# Fitting a nanobody to a RelE/StbE toxin

How can one binder suit a surface that mixes greasy side chains, exposed backbone and charges of both signs? It has to cover the nonpolar patches while finding partners for the polar groups it takes away from water. Here that surface belongs to a bacterial mRNA interferase toxin of the RelE/StbE family, from a type II toxin-antitoxin system.

Target sequence: MVLYKTPSFIRAAKQLIKKNPYISNDFKNTLEKLAEDPFDAQLKTHKLKGRLFGSYACSVNYEIRIIFQLIKDDDKREKIILFEGIGTHDNVY

Starting nanobody: QVQLQESGGGLVQAGGSLRLSCAASGTTLSDNDVGWYRQAPGKEREFVATISTDGRTFYADSVKGRFTISRDNAKNTVYLQMNSLKPEDTAVYYCAVYGGTPGGPGYWGQGTQVTVSS

The two are predicted to dock like this:
Amino acid sequence: MVLYKTPSFIRAAKQLIKKNPYISNDFKNTLEKLAEDPFDAQLKTHKLKGRLFGSYACSVNYEIRIIFQLIKDDDKREKIILFEGIGTHDNVY
Amino acid sequence: QVQLQESGGGLVQAGGSLRLSCAASGTTLSDNDVGWYRQAPGKEREFVATISTDGRTFYADSVKGRFTISRDNAKNTVYLQMNSLKPEDTAVYYCAVYGGTPGGPGYWGQGTQVTVSS
């Protein structure tokens, strides 16, 4: 999988880790699992409903979620994870 | 308070073109990643296109080469130019803004109907 981190995602991730440095290892592990298989069972990946319907969410830990899109480029036989946001359960949903 | 308003939808013949607009108040669209989504009757809402603040664009495979997302910073507006329209493009189209600290969810517009007749 090719990972693309939007500017909004990068800003939010930096702020979250600055305030919560203890999640740094979980965040790194989550990105590694996403690059390998976004549907790895440990990620608990699911489609979002409501206002974020059509995006996916996965778990960094109990509270923190990453929001992303899956984009296929059949011409290049390439799959892209477009990172759109990161936040707590209340801020995401 | 962020508010998004889509416009430019309507009825068009297959092969035709439409340009959708997403105008914003309460936020500056050039500072945000912005996306278009669509929902047809009886189907899940699907991703259409995104423009990132660094100018990169991404498209769903179903619209690639036919749709173009762009931004006009002077008007605080994001556009979706839709060419070579097909009946399968019939849907309500929504714009969404991703951004905010600490990266919470974006805001959505009310949607604009696009109907493509054969």

Every structure and binding outcome here is a computed prediction, and none comes from an experiment. Residues are numbered sequentially along each chain, not by an antibody scheme. All swaps are in the nanobody.

## D31→N + D54→E + G99→D

What comes of rearranging acidic groups across the three CDR loops? By the model, binding is about as likely as before, so the starting design stays. In CDR2, E54 keeps the hydrogen bond that D54 makes to target Y4, suggesting that either length fits. N31 loses a faint contact with target R11, which D99 only grazes.

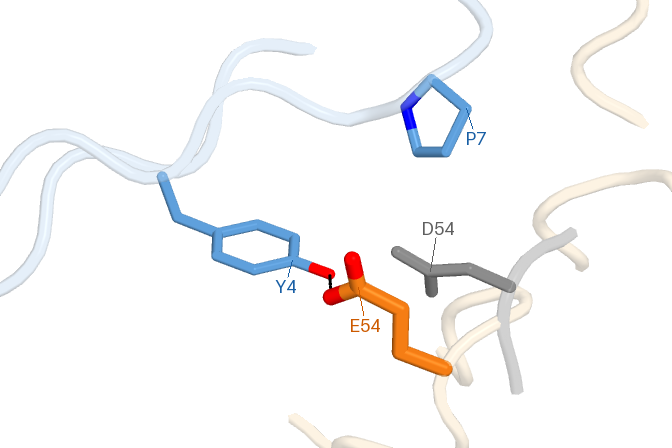
D54→E beside target Y4 and P7, with the old side chain gray, the new one orange and target residues blue. In every panel, a dashed line is a polar contact in that particular model; the discussion ignores those that don't recur across predictions.

## G103→D

Can this CDR3 glycine give way to an acid? The variant is less likely to bind, by the model, and is dropped. G103 makes a backbone-to-backbone hydrogen bond with target I86, whereas the variant cannot be placed reliably. A charged side chain may be hard to house where the chains run so close.

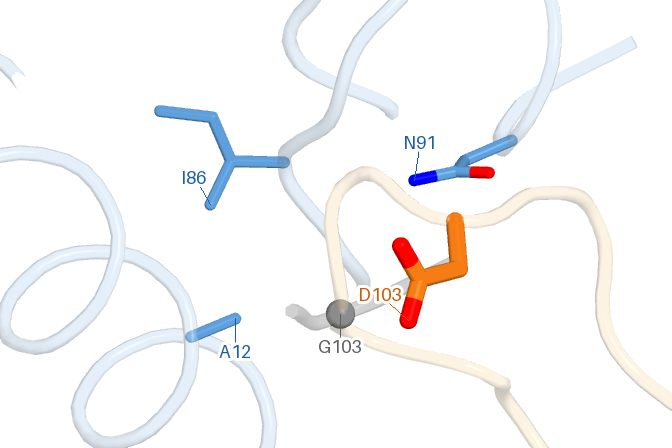
G103→D laid onto the earlier pose, near target A12, I86 and N91.

## R56→K + Y98→R

What about lysine in CDR2 and arginine in CDR3? The modelled chance of binding hardly moves, and neither is kept. K56 rests against target Y4, as R56 does. R98 replaces packing against target E84 with a salt bridge and adds hydrogen bonds to target F53 and S55. Losses may offset these gains, including the bonds from binder Y37 to target E84 and from binder G103 to target I86.

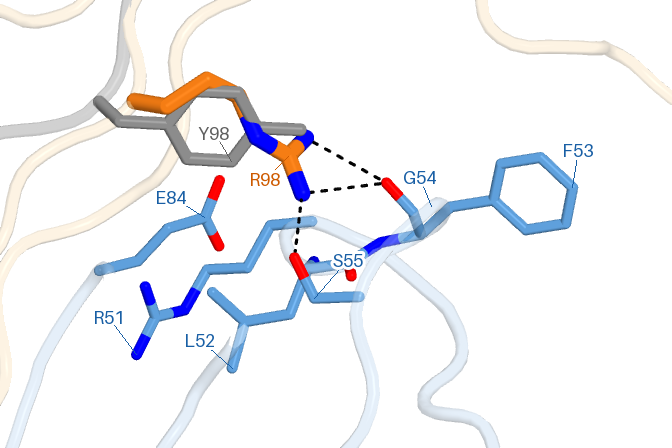
Y98→R near target F53, S55 and E84, with the old binder laid onto the new pose.

## T50→R + G103→W

How do two bulkier side chains fare? The model rates them less likely to bind than the start, which stands. Originally, T50 in CDR2 lies against target L82 and G103 bonds to target I86. The variant has no dependable pose, so crowding at either position is only a guess.

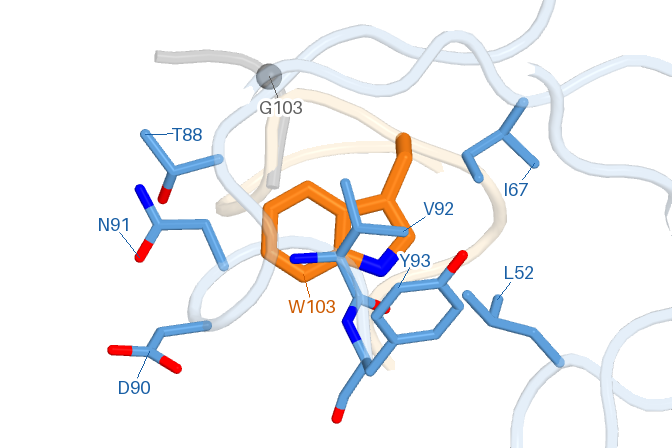
G103→W laid onto the earlier pose, near target L52, I67, N91 and V92.

## D31→Q + D33→N + G106→E

Suppose CDR1 loses two acids and CDR3 gains one? Predicted binding becomes far less likely, and the swaps are discarded. D31 and G106 only skim the target, while D33 hydrogen-bonds to target T6 and S8. That makes D33→N the natural suspect, though three swaps and an uncertain pose cannot establish it.

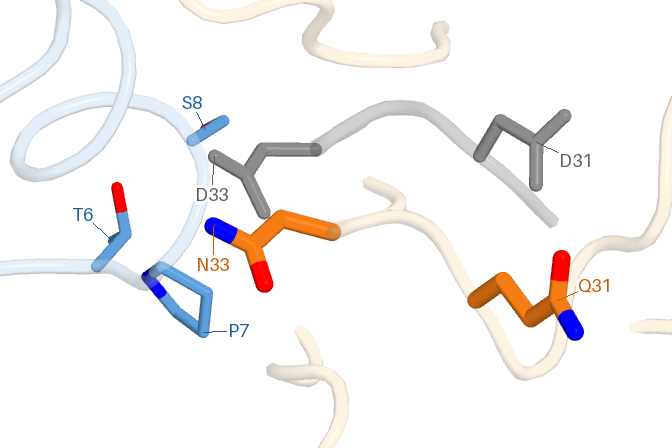
D33→N and D31→Q with target T6, P7 and S8.

## P102→A

What does trading a CDR3 proline for alanine do? It makes binding more likely, by the model, and gives the best design so far. P102 brushes several target residues, whereas A102 forms a backbone hydrogen bond with target I86. Removing the ring frees the backbone and restores its NH, which may help the loop settle. The pose shifts: binder Y37 meets target L52, and binder E44 loses its salt bridge to target K47.

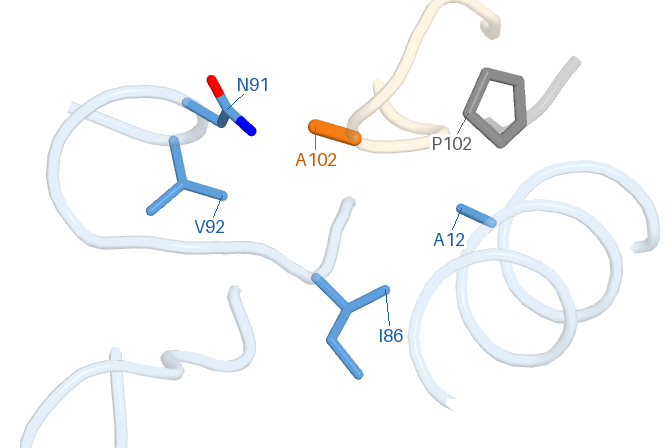
P102→A near target A12, I86, N91 and V92, with the old binder laid onto the new pose.

## G99→P

And a proline earlier in that loop? Compared with the A102 design, the model finds this far less likely to bind, so glycine stays. Either residue only grazes target S8, so direct contacts explain little. Proline may forbid a shape the loop needs: the pose moves, binder Y37 leaves target L52, and binder D61 nears the like-charged target D74.

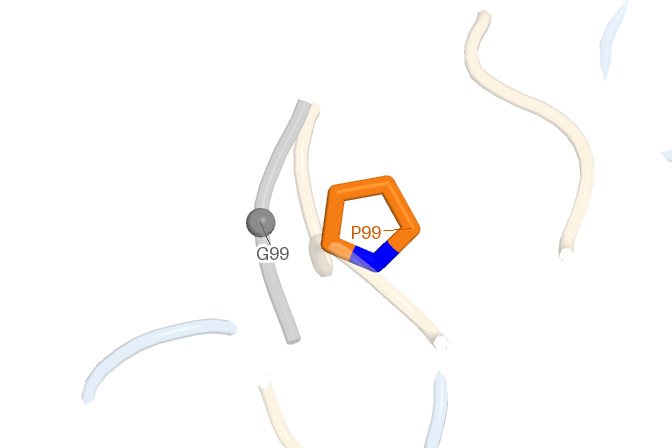
G99→P, with no target residue close enough to be drawn.

## F58→L + G100→D + G106→P

What if a CDR2 ring becomes leucine while two CDR3 glycines are replaced? This variant is far more likely to bind, by the model, and all three swaps join A102. Neither glycine has a steady contact, but D100 forms a salt bridge with target R11 and P106 sits against target E84. L58 keeps target Y4 while giving up target I71, I80 and L82. In the shifted pose, binder E44 again pairs with target K47. The new CDR3 contacts plausibly drive the gain, but no swap is tested alone.

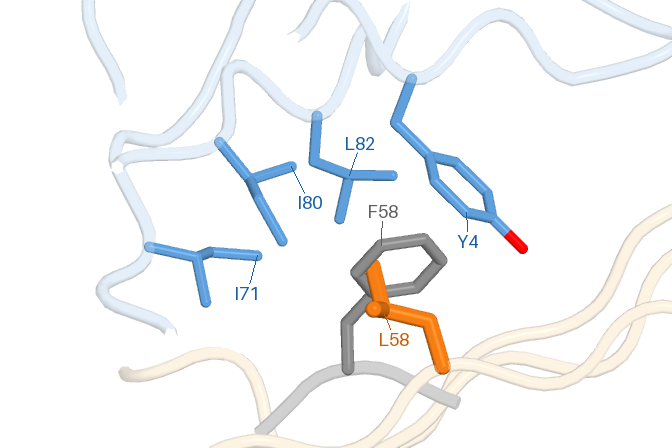
F58→L among target Y4, I71, I80 and L82.

## T50→W + L58→W + Y98→E

How does the site take two CDR2 tryptophans and a CDR3 glutamate? Binding is far less likely in the model, and the best design so far is unchanged. T50 and L58 lie by target Y4, and Y98 against target E84. No trustworthy pose emerges for the variant. Excess bulk or repulsion between the two glutamates could be responsible.

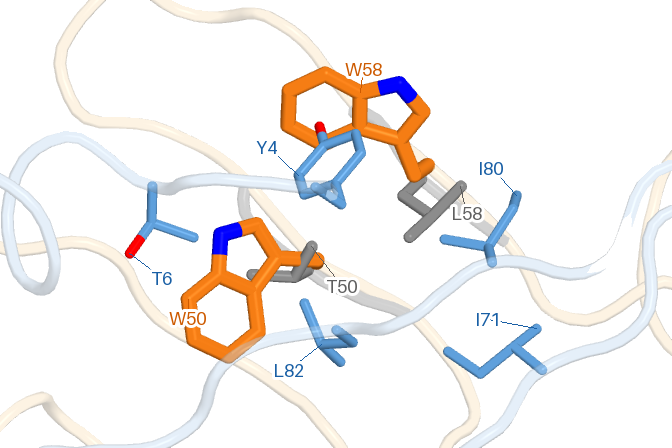
L58→W and T50→W laid onto the earlier pose, near target Y4, I71 and L82.

## T53→N + Y98→L + D100→E

What follows from an amide in CDR2, plus leucine and a longer acid in CDR3? The computed likelihood of binding falls sharply, so none is kept. N53 gains packing against target P7, but L98 scarcely reaches target E84 and E100 loses the salt bridge to target R11. Conserving a charge need not conserve its pairing, although the blame may be shared.

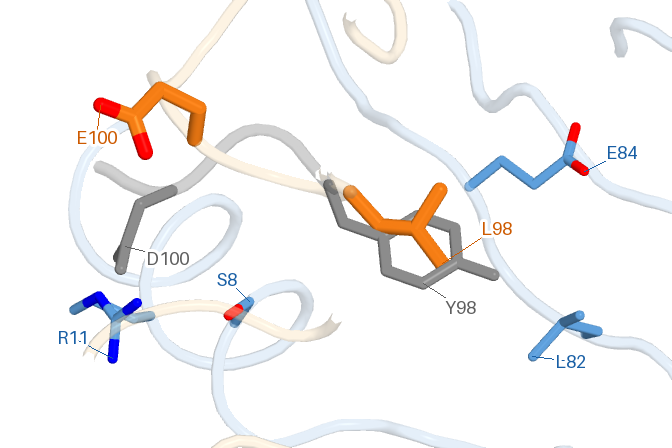
Y98→L and D100→E with target S8, R11, L82 and E84.

## S52→L + L58→F + Y98→R

What happens when phenylalanine returns alongside a new leucine and arginine? By the model, the result is far less likely to bind, and it is set aside. Binder S52 sits lightly by target Y4, T6 and P7, where leucine might not fit. F58 and R98 both appear in earlier well-defined complexes, but the background differs here, and without a reliable pose the cause stays open.

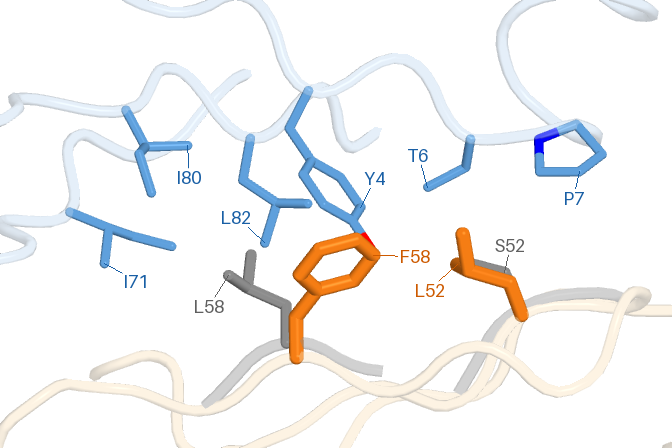
L58→F and S52→L laid onto the earlier pose, near target Y4, T6, P7 and L82.

## T57→L

Does a greasier residue at this CDR2 position matter? The model sees about the same chance of binding, and threonine stays. Both residues make only glancing contact with target Y4.

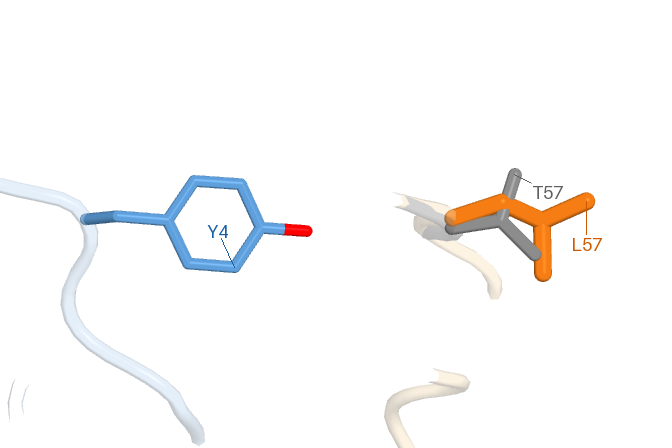
T57→L beside target Y4.

## R56→N

What about shortening the neighbouring arginine to an amide? The variant is predicted to be less likely to bind and is not adopted. R56 lies along target Y4 and hydrogen-bonds to the backbone of target K5, while N56 merely brushes Y4. Since lysine keeps the Y4 packing in an earlier variant, a long, basic side chain seems to suit this spot.

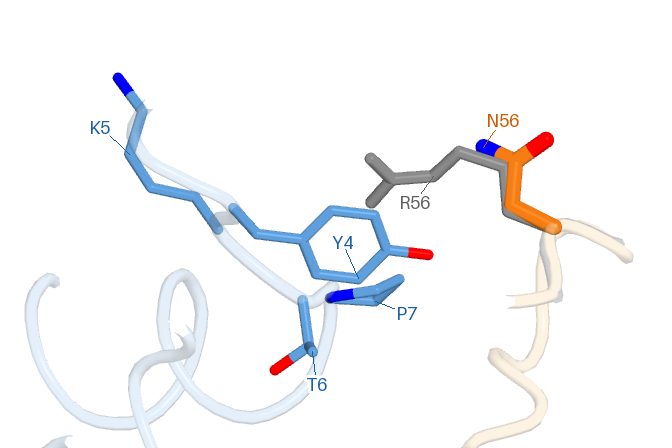
R56→N with target Y4, K5, T6 and P7.

## N32→R + G103→S

How do arginine in CDR1 and serine in CDR3 do together? They make binding more likely, by the model, and both are carried forward. Position 32 has no steady contact before or after. S103 turns a faint contact with target I86 into a backbone hydrogen bond, and binder A102 gains contacts with target Q15 and L16. A small neutral residue may fit where aspartate and tryptophan seem not to, though R32 could contribute indirectly.

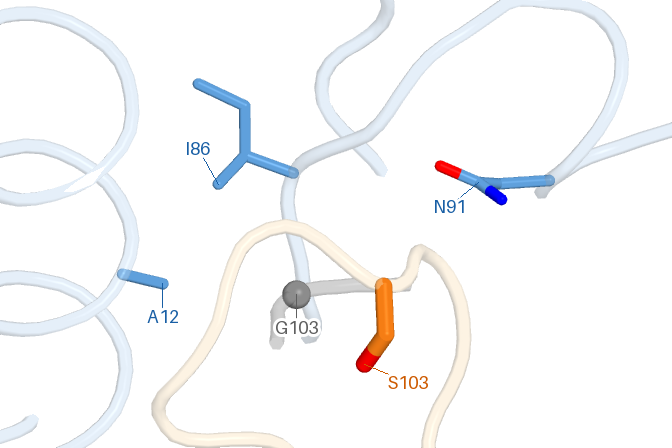
G103→S near target A12, I86 and N91.

## D31→Q

What does this CDR1 swap do by itself? Modelled binding is about as likely as for the best design so far, which keeps D31. Either residue just grazes target R11. This hints that the earlier setback involving Q31 owes more to D33→N or G106→E.

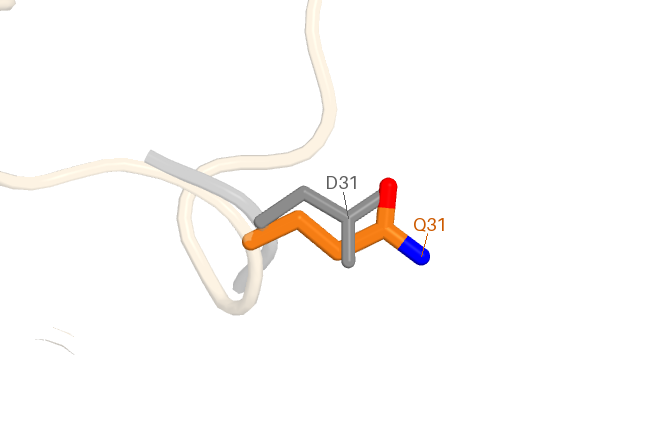
D31→Q, with no target residue near enough to show.

## D33→E + Y98→F

What is the effect of adding a methylene and removing a hydroxyl? The model judges the variant far less likely to bind, and it is dropped. E33 still bonds to target S8 but loses the hydrogen bonds to target T6 and the S8 backbone. F98 keeps target E84 and adds target L82, while binder R45 loses backbone bonds to target F53 and Q69. The disturbed D33 network is a plausible cause, but the swaps are not separated.

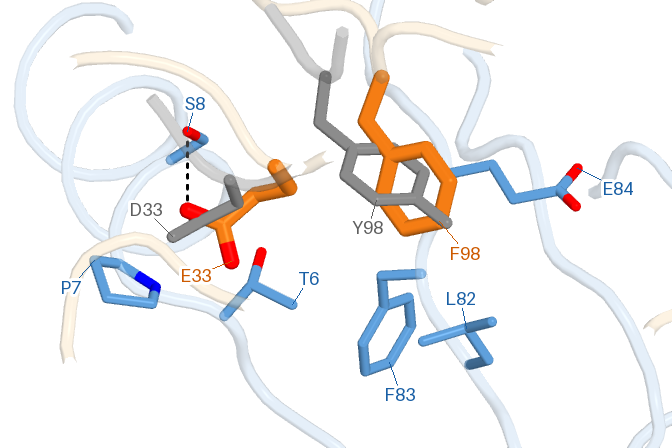
D33→E and Y98→F with target T6, S8, L82 and E84.

## The resulting design

The overall best carries N32→R + F58→L + G100→D + P102→A + G103→S + G106→P. By the model, it is far more likely to bind than the start, and its interface is predicted with confidence.

Final sequence: QVQLQESGGGLVQAGGSLRLSCAASGTTLSDRDVGWYRQAPGKEREFVATISTDGRTLYADSVKGRFTISRDNAKNTVYLQMNSLKPEDTAVYYCAVYGDTASGPPYWGQGTQVTVSS

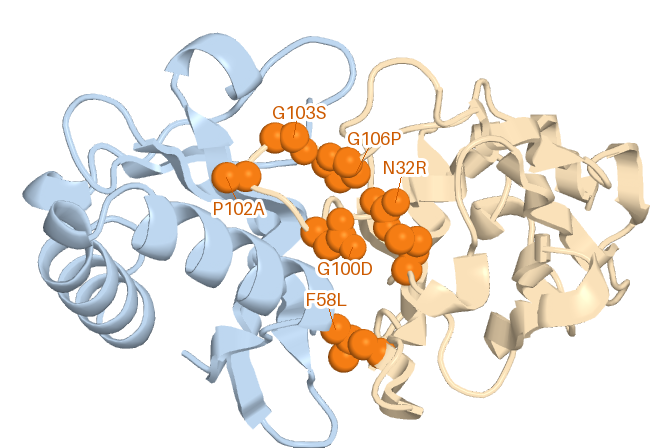
The whole final complex, with the target pale blue, the binder pale orange and side chains that differ from the start as orange spheres.

## What does this target want from a binder?

The predictions favor short acids at binder positions 33 and 100, the first bonding to target T6 and S8 and the second pairing with target R11. They favor a long, basic residue at 56, which joins L58 against target Y4. In CDR3 they prefer small residues from 102 to 104, whose backbone bonds to target Q15 and I86. Binder P105 covers target L52 and I67, while Y98 and P106 rest on target E84.

The framework also carries the modelled interface. Binder E44 and K64 form salt bridges with target K47 and D73, Y37 and R45 supply hydrogen bonds, and F47 and W108 cover nonpolar patches.

The predictions disfavor proline at 99, aspartate at 103 and asparagine at 56, each tested alone. On the weaker evidence of combined swaps, they also argue against replacing D33, lengthening D100 or adding bulk at 50, 52 or 103, and no variant that replaces Y98 comes out ahead.